# Designing a minibinder against tRNA 2-thiouridine synthesizing protein A

The target is tRNA 2-thiouridine synthesizing protein A from Kordiimonas, or possibly one domain of it.

Target sequence: MDDTDERFAAHLDVTGMLCPMPVLRTRRKLDDLSPGDMLLVEASDPAVVQDMPAFCSMAGHTLVMARVEGDKYLFEIRKGDADDA

Starting binder, 92 residues: SPEEELDEKIVRKVRKILKNYLKIFNSPVSEKQFENIAKSAVRRAEFFFFLFMEMFGVSEERLKRLVKRVIKEIPVKSEKEEEYLKRLEASL

Computed backbone of the complex, before any changes:
């Protein structure tokens, strides 16, 4: 059983997209989720390595993990609570 | 003072962002991957610098001083984290 799939309310693949689209799509996807929900994002534009952490910090989301896998960048994001912002 | 309160607000936000930047180095990163990440950071720093100047209404010189302060205080766990921050600081 793959516990990773159960942890994530959604999986967003934005590989092939260039700045600013990966972060904009991530924001849009998070708008559809509930506070505490986990989102897995896959991206390939190196700019996302700065843009995604900055977005999480500024928008009040938790960047749980960031890592490099081959030519992709993966981000595990927990949607923030508006009360905590 | 109001200026000190604004500085502290900026410092807290910059610290949060920079700590999140460093998370990518918690897993193995090759030299080639590191170079791509570091080059991207230099290119993106200019954009975020102007964004923060606009958001907080502060001069470039003031923001530069605050960012350098945060870079000096953030604990680093590896040579790659240290080198990353050095490149970011050197870029302005």
């Amino acid at each position: 059983m793959d516990d990773t799939d159960e942890r994530f309310a959604a999986h967003l693949d934005v590989t092939g997209m260039l700045c600013p689209m990966p972060v904009l799509r991530t924001r849009r996807k998070l708008d559809d989720l509930s506070p505490g929900d986990m989102l897995l994002v896959e991206a390939s534009d190196p700019a996302v390595v700065q843009d995604m952490p900055a977005f999480c910090s500024m928008a009040g989301h938790t960047l749980v993990m960031a890592r490099v896998e081959g030519d992709k960048y993966l981000f595990e994001i927990r949607k923030g609570d508006a009360d905590d912002a | 003072s109001p200026e000190e309160e604004l500085d502290e607000k900026i410092v807290r936000k910059v610290r949060k962002i920079l700590k999140n930047y460093l998370k990518i180095f918690n897993s193995p990163v090759s030299e080639k991957q590191f170079e791509n990440i570091a080059k991207s950071a230099v290119r993106r720093a200019e954009f975020f610098f102007f964004l923060f100047m606009e958001m907080f209404g502060v001069s470039e010189e003031r923001l530069k001083r605050l960012v350098k302060r945060v870079i000096k205080e953030i604990p680093v766990k590896s040579e790659k984290e240290e080198e990353y921050l050095k490149r970011l600081e050197a870029s302005l």

All structures and outcomes here are computed predictions, not measurements.

## A41G

A41, in the binder's second helix, rests against target Q50. Set against the starting design, the A41G variant is predicted to bind far worse and is dropped. It has no reliable bound arrangement. Glycine removes a methyl group and favors helices less than alanine does, so it may weaken both the contact and the helix behind it.

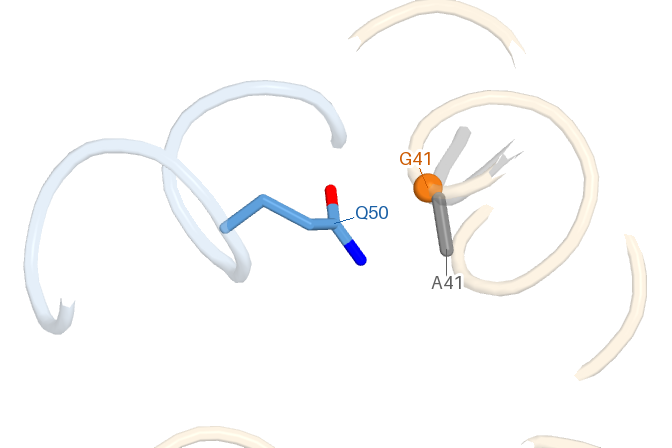
A41G beside target Q50, with the old side chain gray, the new one orange and target residues blue. In every panel, a dashed line is a polar contact in that particular model; the text counts only contacts that most of the models share.

## I17M, N20D and R44K

In the binder's first helix, I17 touches target A54 and M58, while N20 touches target P53 and L63 and hydrogen-bonds to target S57. In its second helix, R44 meets target A47 and Q50 and forms a salt bridge with target D51. The triple variant's predicted binding is stronger than the starting design's, and all three mutations carry forward.

M17 shifts to target P53 and A54, D20 keeps its packing without the hydrogen bond, and K44 keeps the salt bridge. Binder S27 and N36 also gain contacts, though K16, K23 and Q33 lose some. The fit may be better overall, but no single mutation can take the credit.

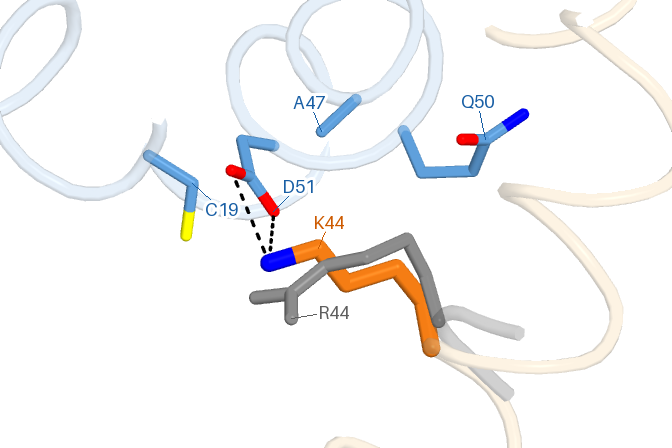
R44K with target C19, A47, Q50 and D51.

## M17A, Q33N and K44E

Binder M17 covers target P53 and A54, Q33 in the second helix hydrogen-bonds to the backbone of target G70, and K44 pairs with target D51. Changing all three brings a large drop in predicted binding, and the variant is discarded.

No convincing complex emerges. Glutamate could repel target D51, alanine offers less nonpolar surface, and asparagine has less reach. Any of these could contribute.

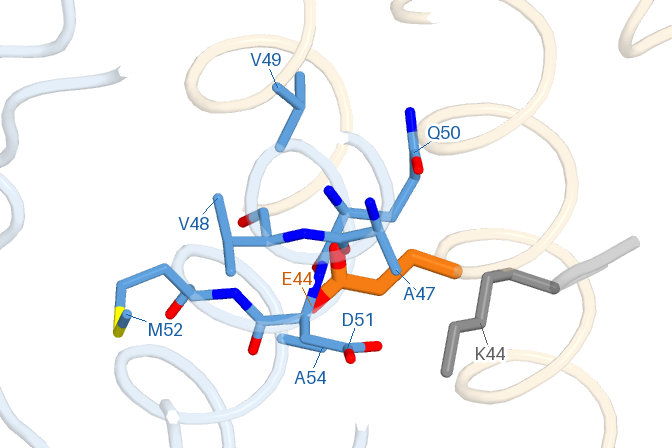
K44E laid onto the earlier design's pose, near target A47, Q50 and D51.

## S40N

Binder S40, in the second helix, touches target P46 and hydrogen-bonds to target Q50. With S40N in place, the binder is predicted to underperform the best design so far, so serine stays.

N40 touches target A47 instead, and binder K44 loses its packing against target Q50. Asparagine can form hydrogen bonds too, but is probably too bulky to make serine's here.

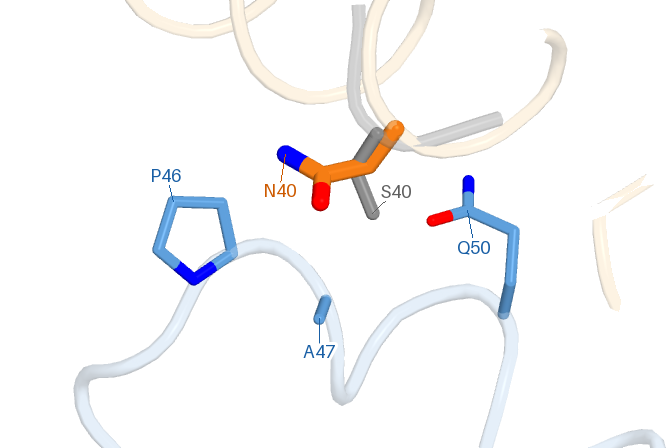
S40N with target P46, A47 and Q50.

## Y21F, V29I and K44R

Binder Y21, in the first helix, lies against target Q50 and P53. V29, in the following loop, grazes target V68, and K44 touches target Q50 and D51. This variant's predicted affinity is lower than that of the best design so far, and none of its mutations is kept.

F21 adds target V49, I29 sits more firmly against target V68, and R44 retains the salt bridge. Binder I37 loses a backbone hydrogen bond to target Q50, but the contacts do not clearly explain the decline.

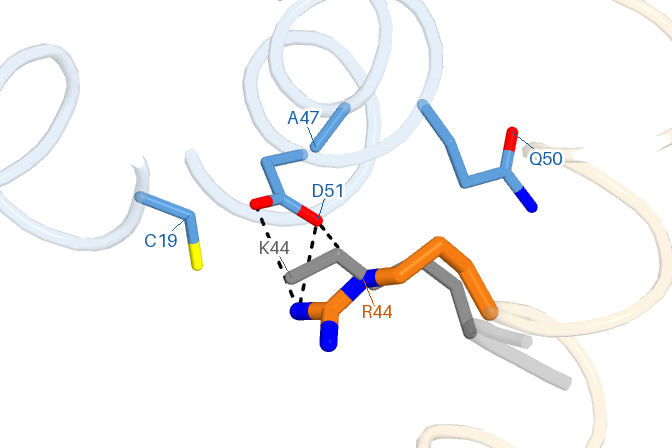
K44R with target C19, A47, Q50 and D51.

## Y84S

Y84, in the binder's fourth helix, hydrogen-bonds to target Q50. Compared with the best design so far, the Y84S variant is predicted to bind better, and it takes over.

S84 makes no lasting contact with the target. Elsewhere, binder Y21 gains target V49, S27 gains target V68, and the S40 backbone bonds to target Q50, while I37 and A41 lose contacts with that glutamine. Removing the large ring may let the rest of the interface settle more favorably.

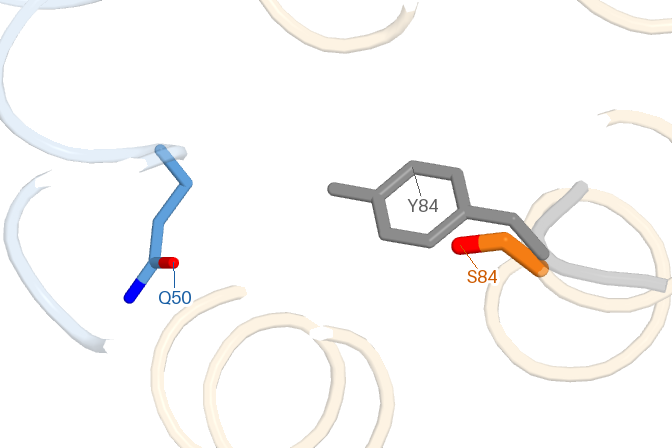
Y84S with target Q50.

## S27Q

Binder S27, in the loop after the first helix, touches target R67 and V68 and hydrogen-bonds to the V68 backbone. The S27Q variant's modelled binding is much weaker than that of the best design so far, and serine is retained.

Q27 preserves the hydrogen bond but no longer nestles against target V68. A long side chain may keep the loop from lying close to this strand, although the modest contact changes hardly explain so large a loss.

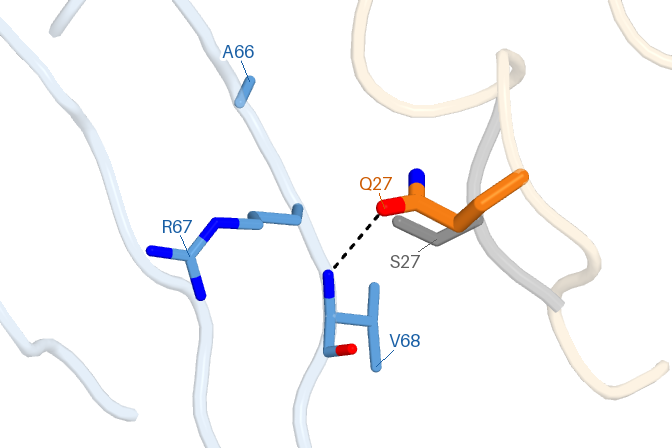
S27Q with target A66, R67 and V68.

## K16T

Binder K16, in the first helix, hydrogen-bonds to the backbone of target H61. K16T leaves predicted binding about the same and is not adopted.

The shorter threonine only brushes target S57. The lysine's hydrogen bond seems to be worth little, perhaps because water can satisfy the same groups.

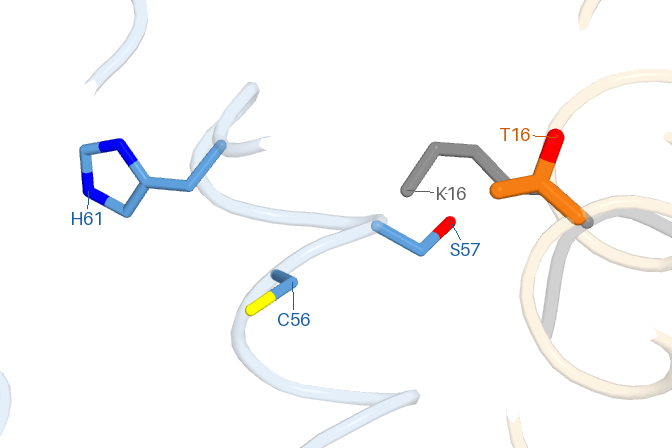
K16T with target C56, S57 and H61.

## S40R

Binder S40 now hydrogen-bonds to target Q50 through both backbone and side chain. With S40R in place, the binder is expected to fall far short of the best design so far, and the mutation is rejected.

The variant finds no dependable docking position. Together with S40N, this suggests that the helix passes too close to the target to admit a larger residue.

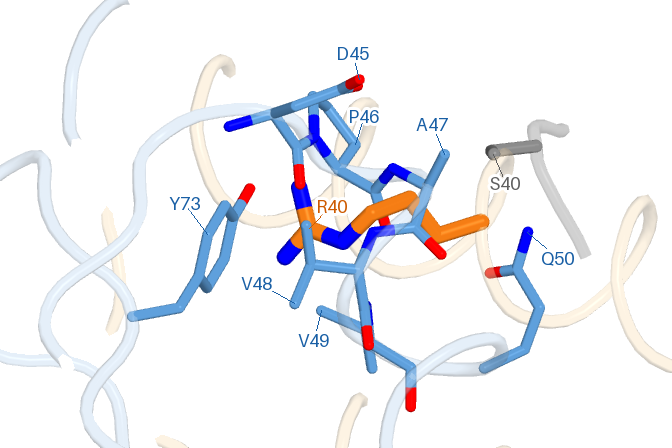
S40R laid onto the earlier design's pose, near target P46, A47, Q50 and Y73.

## F52V

Binder F52, further along the second helix, contacts target M58. Predicted affinity with F52V is lower than for the best design so far, so phenylalanine stays.

V52 no longer holds a target contact, and binder S40 loses its hydrogen bonds to target Q50. Valine probably cannot reach the methionine, whose flexible, nonpolar side chain suits an aromatic partner.

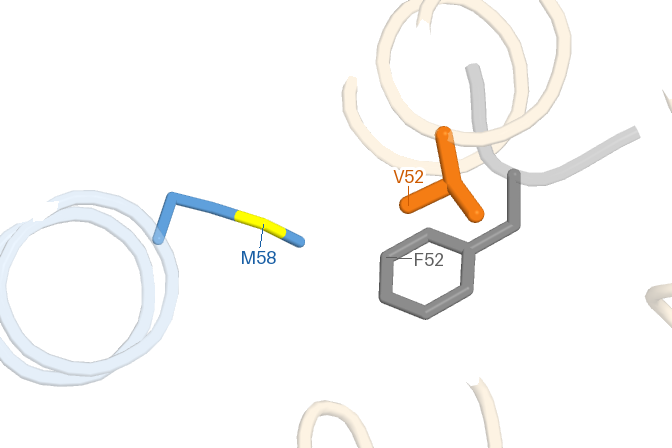
F52V with target M58.

## K44R

Binder K44 touches target Q50 and forms the salt bridge with target D51. Set against the best design so far, the single K44R variant is predicted to bind better and is carried forward.

R44 keeps the bridge and lies across target A47, Q50 and D51. Binder M17 and F48 gain contact with target Q50 and K16 bonds to the backbone of target C56, while S40 gives up its bonds to Q50. Arginine's broad, flat tip probably covers this patch better. The earlier triples may therefore have owed their outcomes to their other mutations, though the surrounding sequence has since changed.

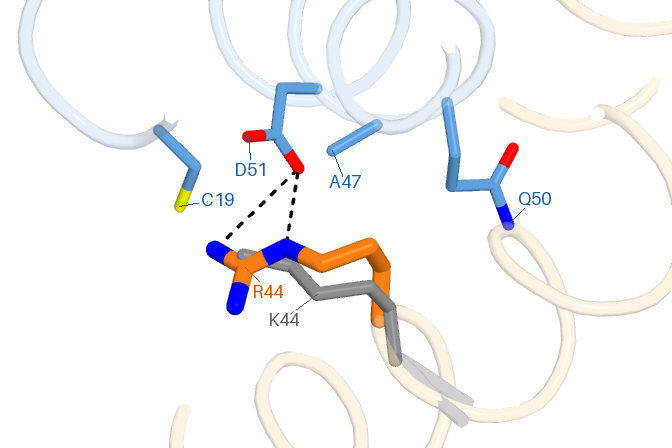
K44R with target C19, A47, Q50 and D51.

## A45V

Binder A45, in the second helix, only skims target Q50. The A45V variant's computed binding is on par with the best design so far, which stays unchanged.

Valine also just skims that glutamine, and binder K16, M17 and R44 give up some contacts. The extra bulk apparently finds nothing useful to fill.

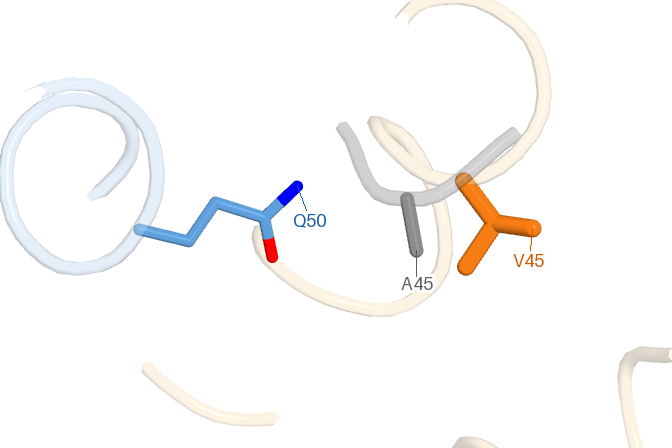
A45V with target Q50.

## S40I

Binder S40 at this stage touches target P46 and hydrogen-bonds to the backbone of target A47. S40I decreases predicted binding and is set aside.

I40 touches both residues but cannot form the side-chain hydrogen bond, and binder M17, S27 and N36 lose contacts. Neutral polar, charged and nonpolar replacements have all fared worse, which points to size as the shared problem.

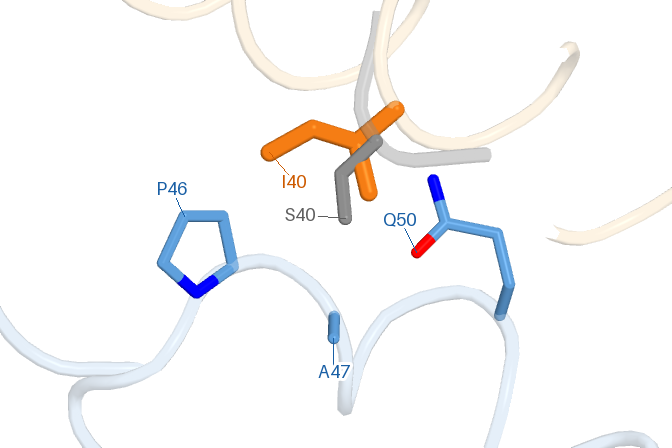
S40I with target P46, A47 and Q50.

## M17L

Binder M17 spans target Q50, P53 and A54. With M17L in place, the binder is predicted to underperform the best design so far, and methionine stays.

Of these, L17 reaches only A54, though binder A41 regains target Q50. Leucine is similarly hydrophobic, so the likely difference is shape: unbranched methionine can stretch along the target helix.

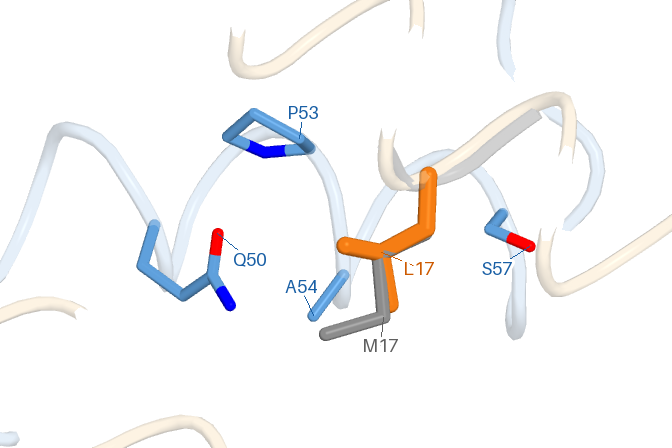
M17L with target Q50, P53, A54 and S57.

## V29F

Binder loop residue V29 now sits against target V68. Predicted affinity with V29F is far below that of the best design so far, and the variant is dropped.

No credible bound structure is obtained. The ring may crowd the target or distort the loop. The smaller step to isoleucine also fared worse, though alongside other mutations.

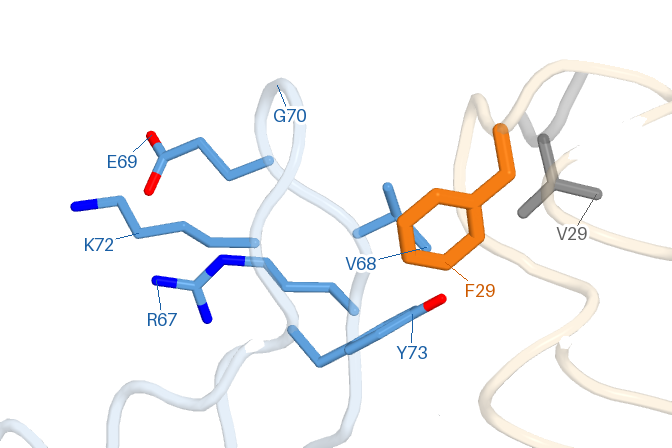
V29F laid onto the earlier design's pose, near target R67, V68, G70 and Y73.

## F48L

Binder F48, in the second helix, covers target Q50, D51 and A54. Compared with the best design so far, the F48L variant is predicted to bind about equally well and is not taken up.

L48 keeps target Q50 and A54 but not D51, and binder M17 loses target Q50. Nonpolar bulk appears sufficient here, with no need for a ring.

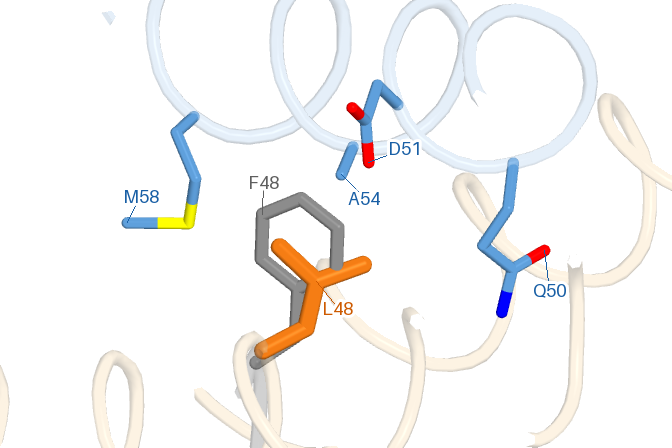
F48L with target Q50, D51, A54 and M58.

## K16R, A41I and M55F

Binder K16 touches target S57 and hydrogen-bonds to the backbones of target C56 and H61. A41 has only slight contact with target Q50, and M55, in the second helix, meets target M58. The triple variant's predicted binding is weaker than that of the best design so far, so it is discarded.

R16 loses the bond to target C56, I41 presses against target Q50, and F55 stays on target M58. That methionine gains binder F56 but loses L51, and binder M17 loses target Q50. Added bulk may shift the helices, but the cause cannot be assigned to one mutation.

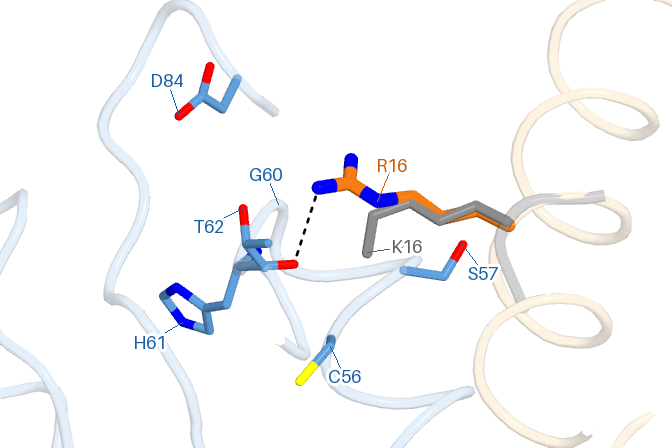
K16R with target C56, S57 and H61.

## D20I, I24K and F50R

Binder D20 touches target P53 and L63. I24, also in the first helix, lies against target V49, A66, R67 and V68, while F50 in the second helix has no persistent target contact. Together the mutations cause a large decrease in predicted binding, and none is kept.

The variant cannot be placed on the target with confidence. Putting lysine's charge into the largely nonpolar site of I24 is a plausible cause, but the other mutations could also disturb the fit or the fold.

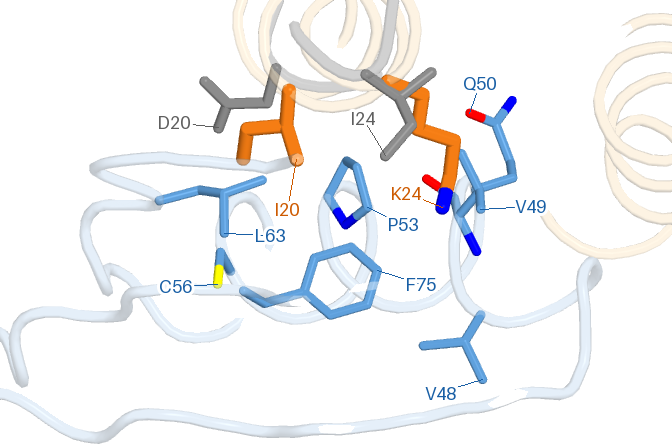
I24K and D20I laid onto the earlier design's pose, near target V49, P53 and L63.

## The resulting design

The best design overall carries I17M, N20D and Y84S, with position 44 back to arginine. It is predicted to bind far better than the starting design, with a confidently modelled interface.

Final binder: SPEEELDEKIVRKVRKMLKDYLKIFNSPVSEKQFENIAKSAVRRAEFFFFLFMEMFGVSEERLKRLVKRVIKEIPVKSEKEEESLKRLEASL

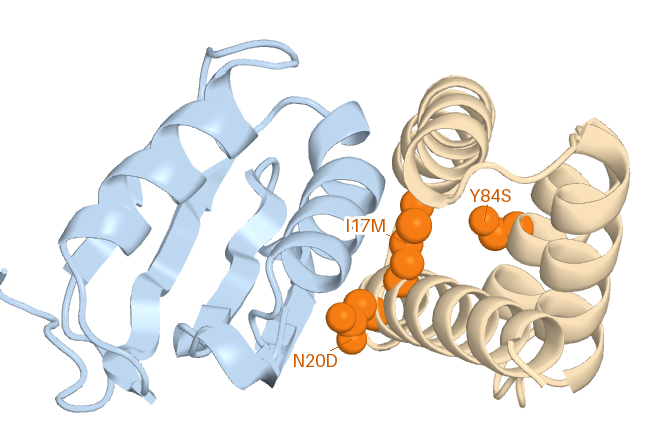
The final complex, with the target pale blue, the binder pale orange and side chains that differ from the start as orange spheres.

## What this target wants from a binder

The predictions favor a binder that covers the target's helical surface from P46 to M58 and the strands beside it. On the helical surface, they favor methionine over leucine at binder position 17, across target Q50, P53 and A54, and arginine over lysine at 44, opposite target D51. Position 48 accepts phenylalanine or leucine. Around target M58, they favor phenylalanine over valine at binder position 52, flanked by L51 and M55.

Toward the strands, the modelled interface rests on nonpolar binder residues Y21, I24 and I37 around target V49, although none was tested alone. Compact S27 and V29 are favored beside target V68.

Elsewhere, the predictions favor serine at binder position 40, alanine over glycine at 41, and serine over tyrosine at 84. Positions 16 and 45 tolerate the single changes tried. They disfavor extra bulk at 27, 29 and 40 and, less certainly because the evidence comes from combined mutations, a negative charge at 44 or a positive one at 24.